The target is a response regulator receiver protein from Cyanophyceae.

Target sequence: MEFFLGGTKQTTDQRPLVLAVDDNEDNLDLLTYILEVLDCAVITAVNGEDTLALAITYQPDIILLDILLPDLHGIEVIHRLKQNALTSLIPIIAVTALARTQDRDQAILAGCNEYVTKPFNIQNLENLIRYYFVKSKKFFKDRSVTSYEVLVNQPIQQ

Starting binder sequence: MLSDRELLNILAEIIASGDFLKLLELFEAPARQGYDPLRRLIEKIIKRHAGSPEFQKAFREFIRQ

Co-folded model of the target and the binder:
Amino acid sequence: MEFFLGGTKQTTDQRPLVLAVDDNEDNLDLLTYILEVLDCAVITAVNGEDTLALAITYQPDIILLDILLPDLHGIEVIHRLKQNALTSLIPIIAVTALARTQDRDQAILAGCNEYVTKPFNIQNLENLIRYYFVKSKKFFKDRSVTSYEVLVNQPIQQ
Amino acid sequence: MLSDRELLNILAEIIASGDFLKLLELFEAPARQGYDPLRRLIEKIIKRHAGSPEFQKAFREFIRQ
Repeated sequence: MEFFLGGTKQTTDQRPLVLAVDDNEDNLDLLTYILEVLDCAVITAVNGEDTLALAITYQPDIILLDILLPDLHGIEVIHRLKQNALTSLIPIIAVTALARTQDRDQAILAGCNEYVTKPFNIQNLENLIRYYFVKSKKFFKDRSVTSYEVLVNQPIQQ
Repeated sequence: MLSDRELLNILAEIIASGDFLKLLELFEAPARQGYDPLRRLIEKIIKRHAGSPEFQKAFREFIRQ
């Protein structure tokens, strides 16, 4: 109930919803702490199939994705997210132990927006999250009503 | 005295390396303003790893000093 009544991305005003994905509980606890300090709402997943389902259901503003997942390769998760019109615009920040250039290049080619290796620098990750939060809000403002549209659509109150 | 961000960077390194014995040193860091939630995060991770034989041995030596 509360989710549907206030379950839009705008129910908490200004708080981005972040889907954090990692099968390691220690990493999820760390990420959740960082995100809460940034005043983000957080949902978590521990595998690729749940990531796909939660992304569709909750429409997060950002996905933090570990490439190393127990059920699906993270590259495949990125591909599926980008091929689905419901999730294709969600920014994906990979946060992973895979440090080779080949792994990074494959993730970027699949549609990942950023690639962060573990151990990550906390300030760097915070900066990336803030950047994509601002960009997400800016995207919604592209549909802002122009002054002439407001005047035309506004009923005469007097 | 270490800032919350410095503590979090150290924690990220510990989790990535798997060297969880270093959590005991981090837990002893001086109290800081707004420190309570970070201390609880560290405690949660310590408890998750407290069952390993190597951790239990190190913990016994730590508390007997």

Every structure and every change in binding described here was predicted, not measured.

## Trial 1

The first replacements in the binder were S3T, D4E, R5T and L8I. In helix 1, D4 grazed target Y33, L8 lay against target Y33 and I122, and R5 met target I122, Q123 and E126; loop residue S3 had no steady partner. Bearing these replacements, the binder was predicted to bind more strongly, and it became the working design.

The pose shifted. E4 hydrogen-bonded to target Y33, I8 added target I34, and T5 kept only target I122. Glutamate's longer reach may have helped, though no replacement was tested alone.

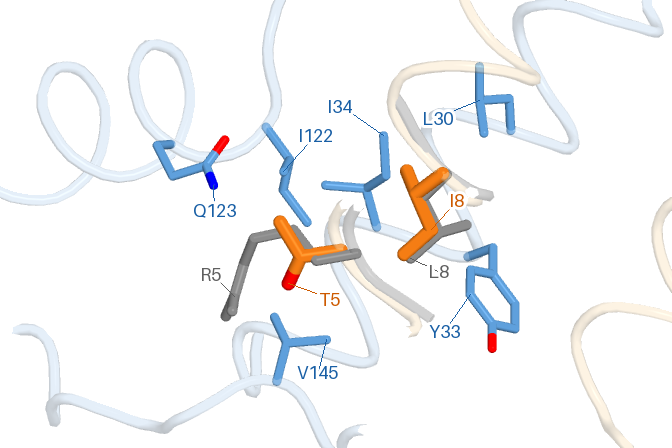
L8I and R5T beside target Y33, I34, I122 and Q123, with old side chains gray, new ones orange and target residues blue. These views use one predicted model apiece and draw its polar contacts as dashes; the description keeps to bonds found in a majority of the models.

## Trial 2

A29E and P30A altered helix 2, and P37G and R39A helix 3. Of the old residues, only P37 brushed the target, at Y33. Applied to the working design, the set was computed to be roughly binding-neutral and was not kept.

Although the pose shifted and binder I45 left target D26, the replaced positions gained no contacts, probably because they lay outside the main interface.

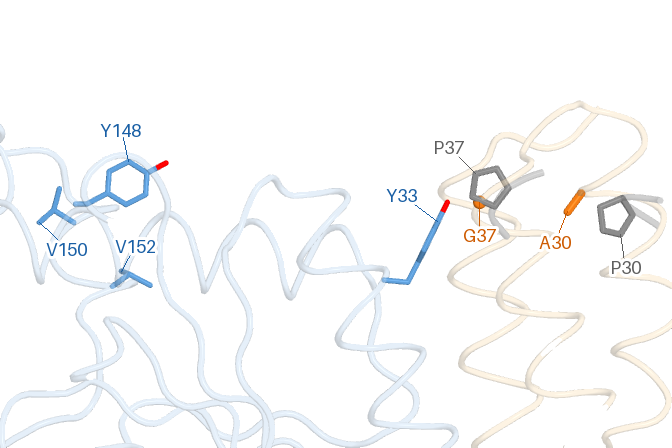
P37G and P30A with target Y33, Y148, V150 and V152.

## Trial 3

Next came I8V, E13W and R48L. I8 touched target Y33, I34 and I122, E13 rested on target P119, and R48, in helix 3, formed salt bridges with target E25, D26 and D29. The variant's predicted affinity was far lower than the working design's.

No reliable pose emerged. Leucine cannot pair with carboxylates, so losing R48 was one plausible cause.

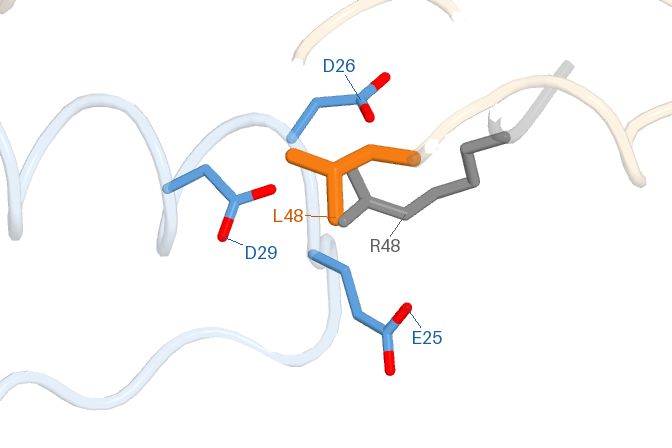
R48L with target E25, D26 and D29.

## Trial 4

E4V, N9L and E13L made helix 1 more hydrophobic. E4 had hydrogen-bonded to target Y33, N9 to target Q123 and the I122 backbone, and E13 had touched target P119. With these replacements made, the binder was expected to bind much worse.

Its placement was uncertain. Valine and leucine side chains cannot form hydrogen bonds, which may explain the loss.

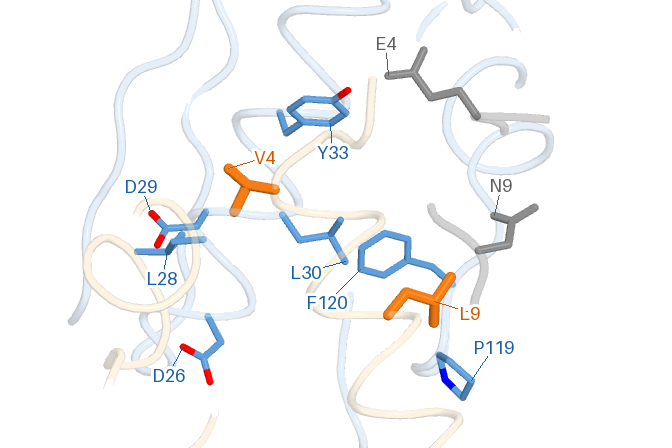
N9L and E4V with target L30, Y33, P119 and F120.

## Trial 5

T3V, E4M and L41Y replaced the unengaged T3, the E4 bonded to target Y33, and L41, which sat in helix 3 against target D29, L30 and Y33. Carrying them, the binder was modelled as binding far less strongly.

No dependable pose was found. Tyrosine may have crowded the leucine's space, while methionine gave up glutamate's hydrogen bond.

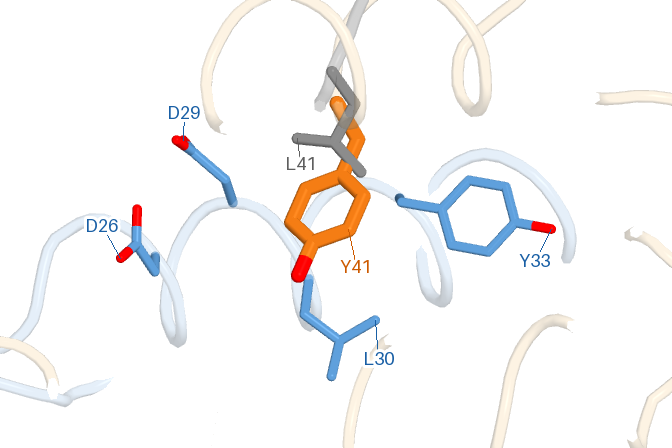
L41Y with target D26, D29, L30 and Y33.

## Trial 6

M1R, at the non-contacting N-terminus, accompanied E4V, N9L and E13F. The old E4, N9 and E13 had engaged target Y33, I122 and P119, respectively. Applied to the working design, these strongly disfavored predicted binding.

The pose was unresolved. Trial 4 shared E4V and N9L, which cast suspicion on that pair, although both trials also removed E13.

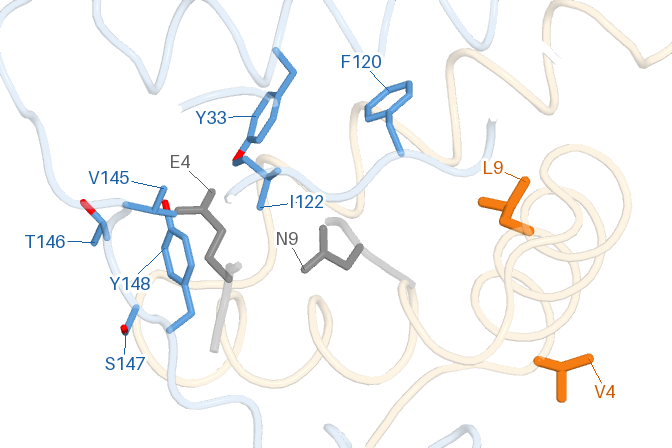
N9L and E4V with target Y33, F120 and I122.

## Trial 7

This trial combined E4N, L7H and I45Y. E4 bonded to target Y33, L7 had no steady partner, and I45, in helix 3, leaned on target D26. The variant's computed affinity was lower than the working design's.

The pose moved, yet N4 kept the hydrogen bond, Y45 still touched target D26, and H7 stayed unengaged. These contacts left the decline unexplained.

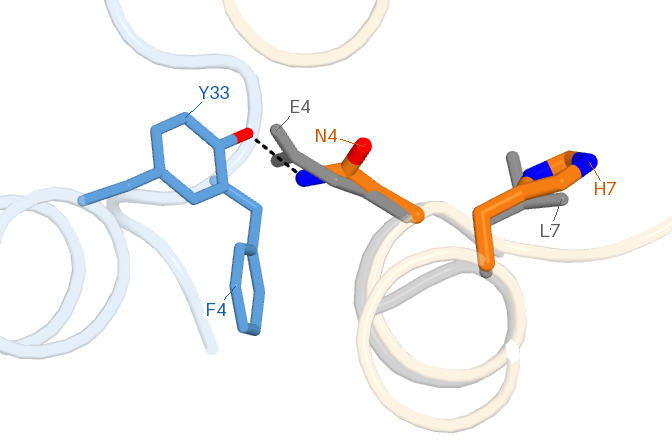
E4N and L7H with target F4 and Y33.

## Trial 8

M1H and P37G joined I8L, a return to the starting leucine. M1 had no lasting contact, P37 skimmed target Y33, and I8 touched target Y33, I34 and I122. With these made, the binder was predicted to bind better, and it became the working design.

In the shifted pose, L8 held target Y33 and I122 but not I34, H1 stayed free, and G37 still skimmed target Y33. Binder L38 hydrogen-bonded through backbone to that tyrosine instead of packing on it. Several other contacts lapsed, so any benefit presumably came from fit rather than added contact.

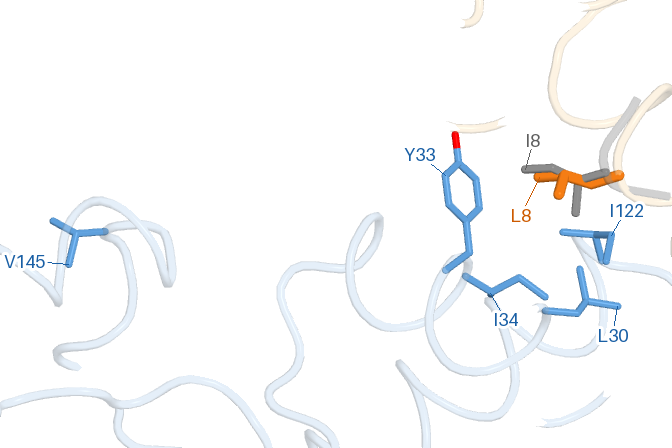
I8L with target L30, Y33, I34 and I122.

## Trial 9

The replacements were T5Y, L8Y, E13L and L38Y. T5 and L8 shared target I122, L8 and L38 shared target Y33, and E13 met target P119. Bearing them, the binder was expected to bind far less strongly.

Y8 spread across target L30, I34, P119, F120 and I122, and Y38 packed on target Y33 and I34. However, binder N9 lost target I122, and L13 and A16 lacked contact with target P119. The bulky rings may have displaced their neighbors.

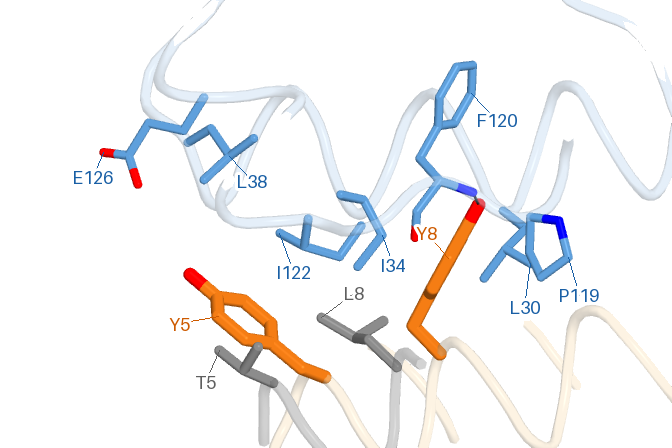
L8Y and T5Y with target L30, I34, P119, F120 and I122.

## Trial 10

E4Y, T5D, L38M and L41I changed three residues that contacted target Y33, plus T5, which touched target I122. Applied to the working design, they heavily disfavored modelled binding.

No trustworthy pose resulted. A charge beside target I122, or altered packing around target Y33, could have been responsible.

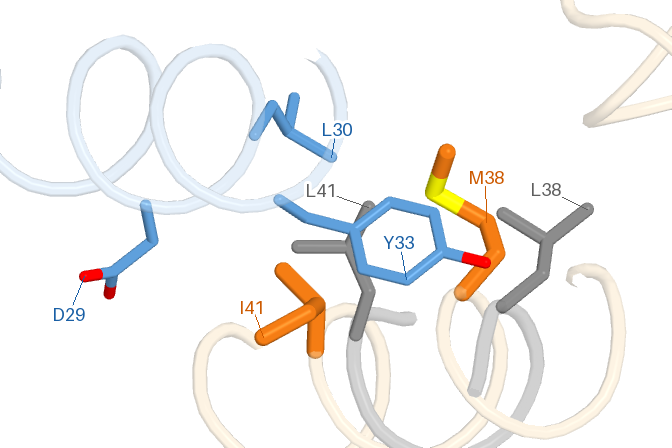
L41I and L38M with target D29, L30 and Y33.

## Trial 11

T5S, L8K, L11I and G37S followed. T5 touched target I122, L8 touched target Y33 and I122, and L11 and G37 grazed target L30 and Y33, respectively. The variant's predicted affinity fell far below the working design's.

K8 gained a salt bridge to target E126, and I11 and S37 packed more closely, but S5 left target I122 and binder L38 lost its backbone bond. The bridge perhaps could not repay placing a charge among hydrophobic groups.

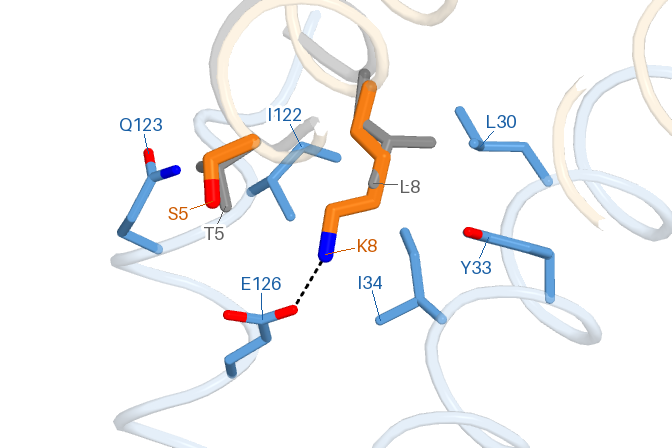
L8K and T5S with target Y33, I122, Q123 and E126.

## Trial 12

T5R restored the starting arginine, alongside L38V and R39A. T5 had touched target I122, L38 had a backbone bond with target Y33, and R39 had no partner. With these made, the binder was computed to bind worse.

R5 exchanged target I122 for Q123 and a salt bridge with E126, but came near target R130. V38 packed on target Y33 without the bond. Repulsion between the arginines may have contributed.

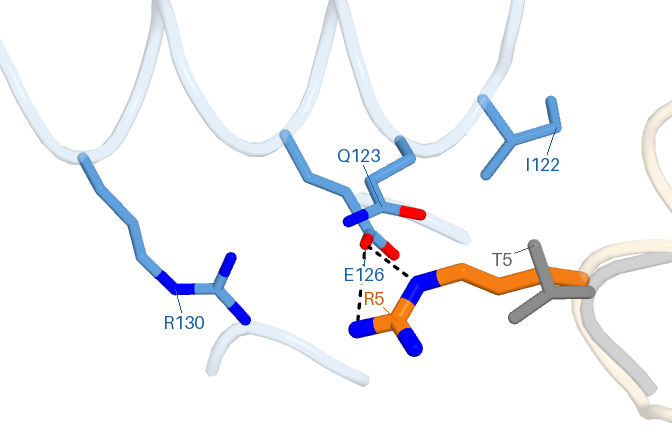
T5R with target I122, Q123, E126 and R130.

## Trial 13

Here L11G accompanied K44Q, I45V and R48Q. L11 brushed target L30, I45 touched target D26, K44 paired with target D29, and R48 with target E25, D26 and D29. Carrying these replacements, the binder was predicted to bind far less strongly.

The pose was undetermined. Neutralizing both positive residues probably weakened attraction to the acidic patch, and glycine may have loosened helix 1.

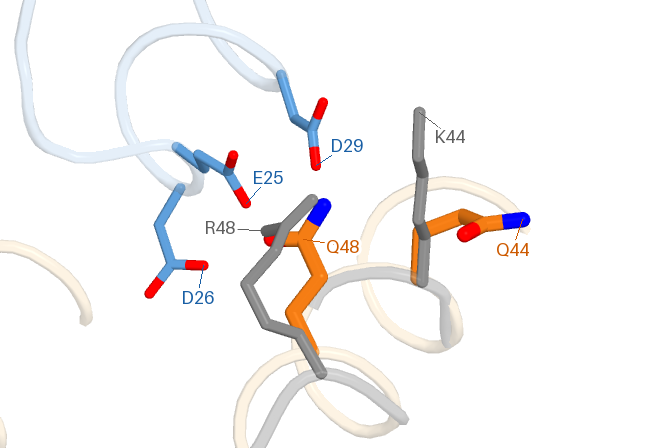
R48Q and K44Q with target E25, D26 and D29.

## Trial 14

E4K, N9K and I15W all fell in helix 1. E4 and N9 hydrogen-bonded to target Y33 and I122, respectively, while I15 lay on target D26, N27 and L30. Applied to the working design, they sharply disfavored predicted binding.

W15 reached target L31, V95, K118 and F120, but the pose shifted: K4 moved to target V37, K9 disengaged, and binder L8 left target Y33. Tryptophan may have pushed the helix out of register.

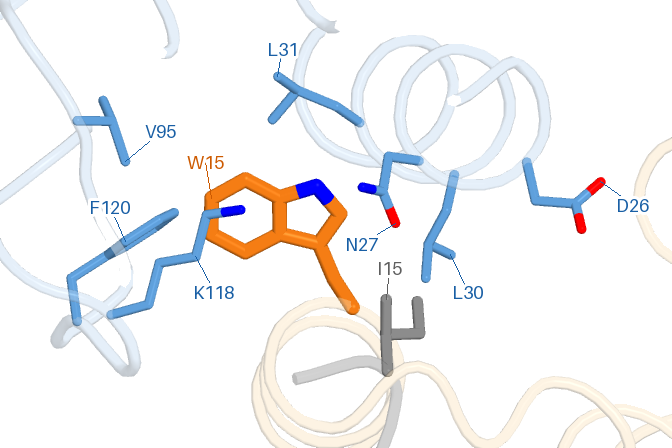
I15W with target N27, L30, L31, V95, K118 and F120.

## Trial 15

L11I, A12D and L41D changed residues facing target L30. A12 also lightly touched target P119, F120 and I122, and L41 packed on target D29 and Y33. The variant's modelled affinity was far lower than the working design's.

The binder adopted a different pose, with no steady contact at these positions. Aspartates were likely costly to bury, particularly beside target D29.

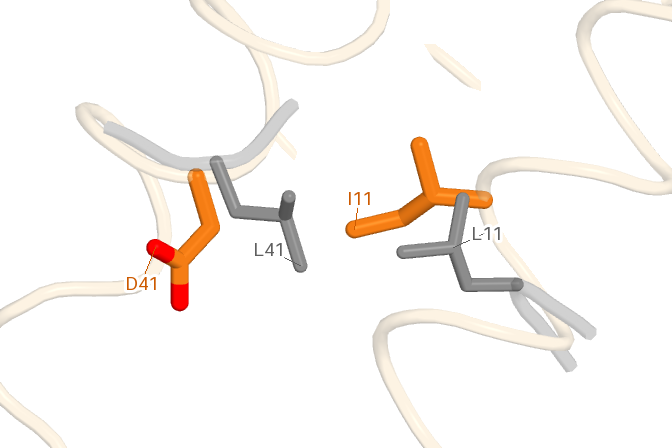
L41D and L11I on the binder.

## Trial 16

N9Y, E13W, G37R and H49N came together. N9 bonded to target I122, E13 touched target P119, G37 grazed target Y33, and H49, in helix 3, hydrogen-bonded to target D26. With these made, the binder was expected to bind much worse.

No credible pose appeared. Added bulk and disturbed hydrogen bonds were both possible causes.

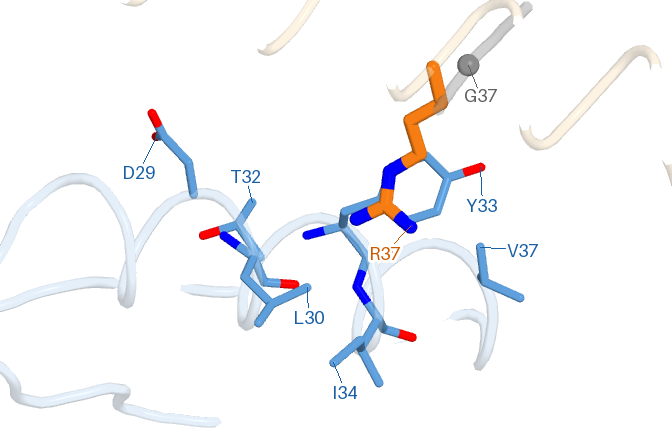
G37R with target T32, Y33, I34 and V37.

## Trial 17

E4P, L8P and N9H replaced the helix 1 residues holding target Y33 and I122. Bearing them, the binder was computed to bind far less strongly.

P4 made no steady contact, P8 touched target I34 and I122, and H9 bonded to the backbone of target F120 instead of I122. Binder E13 and A16 lost target P119. Proline lacks a backbone NH and probably distorted the helix.

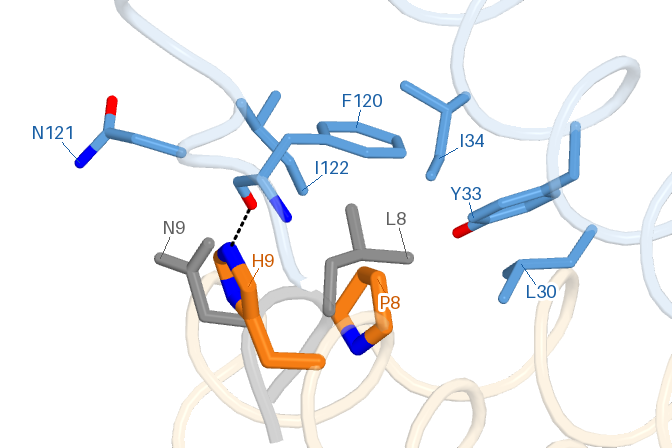
L8P and N9H with target Y33, I34, F120 and I122.

## Trial 18

This trial made N9M, A16V and R48N. N9 bonded to the target I122 backbone, A16 touched target P119, and R48 bridged target E25, D26 and D29. Applied to the working design, the set greatly disfavored predicted binding.

M9 kept packing without the hydrogen bond, V16 added target K118, and N48 formed only neutral hydrogen bonds to target D26 and D29. Binder K44 picked up target E25, apparently too little compensation.

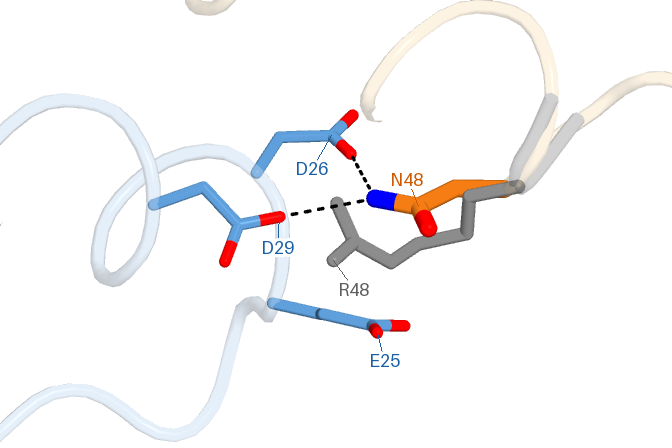
R48N with target E25, D26 and D29.

## What the predictions favored

The best design came from trial 8 and carried M1H, S3T, D4E, R5T and P37G. It was predicted to bind far better than the start, with a confidently modelled interface.

Final binder sequence: HLTETELLNILAEIIASGDFLKLLELFEAPARQGYDGLRRLIEKIIKRHAGSPEFQKAFREFIRQ

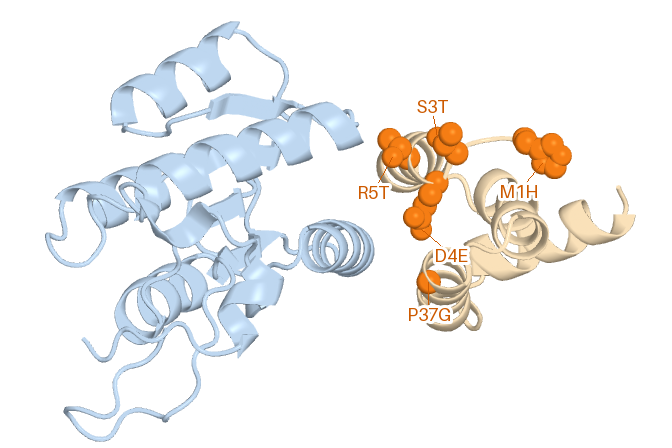
The final complex, with the target pale blue, the binder pale orange, and side chains differing from the start as orange spheres.

Because replacements always came in groups, preferences at single positions remained inferences. Against the target's acidic E25, D26 and D29, the predictions favored positive side chains at binder positions 44 and 48, supported by H49's hydrogen bond and I45's packing. Against target L30, Y33 and I122, they favored medium aliphatic residues: binder L8, I15 and L41. Around that core, binder E4 and L38 hydrogen-bonded to target Y33, N9 bonded to the target I122 backbone, compact T5 packed on target I122, and E13 and A16 rested on target P119.

The predictions argued against neutralizing position 48, giving up N9, placing charges at 8, 12 or 41, and putting prolines in helix 1. They also disfavored variants with large aromatics at 8, 15 or 41, even where those rings reached more of the target.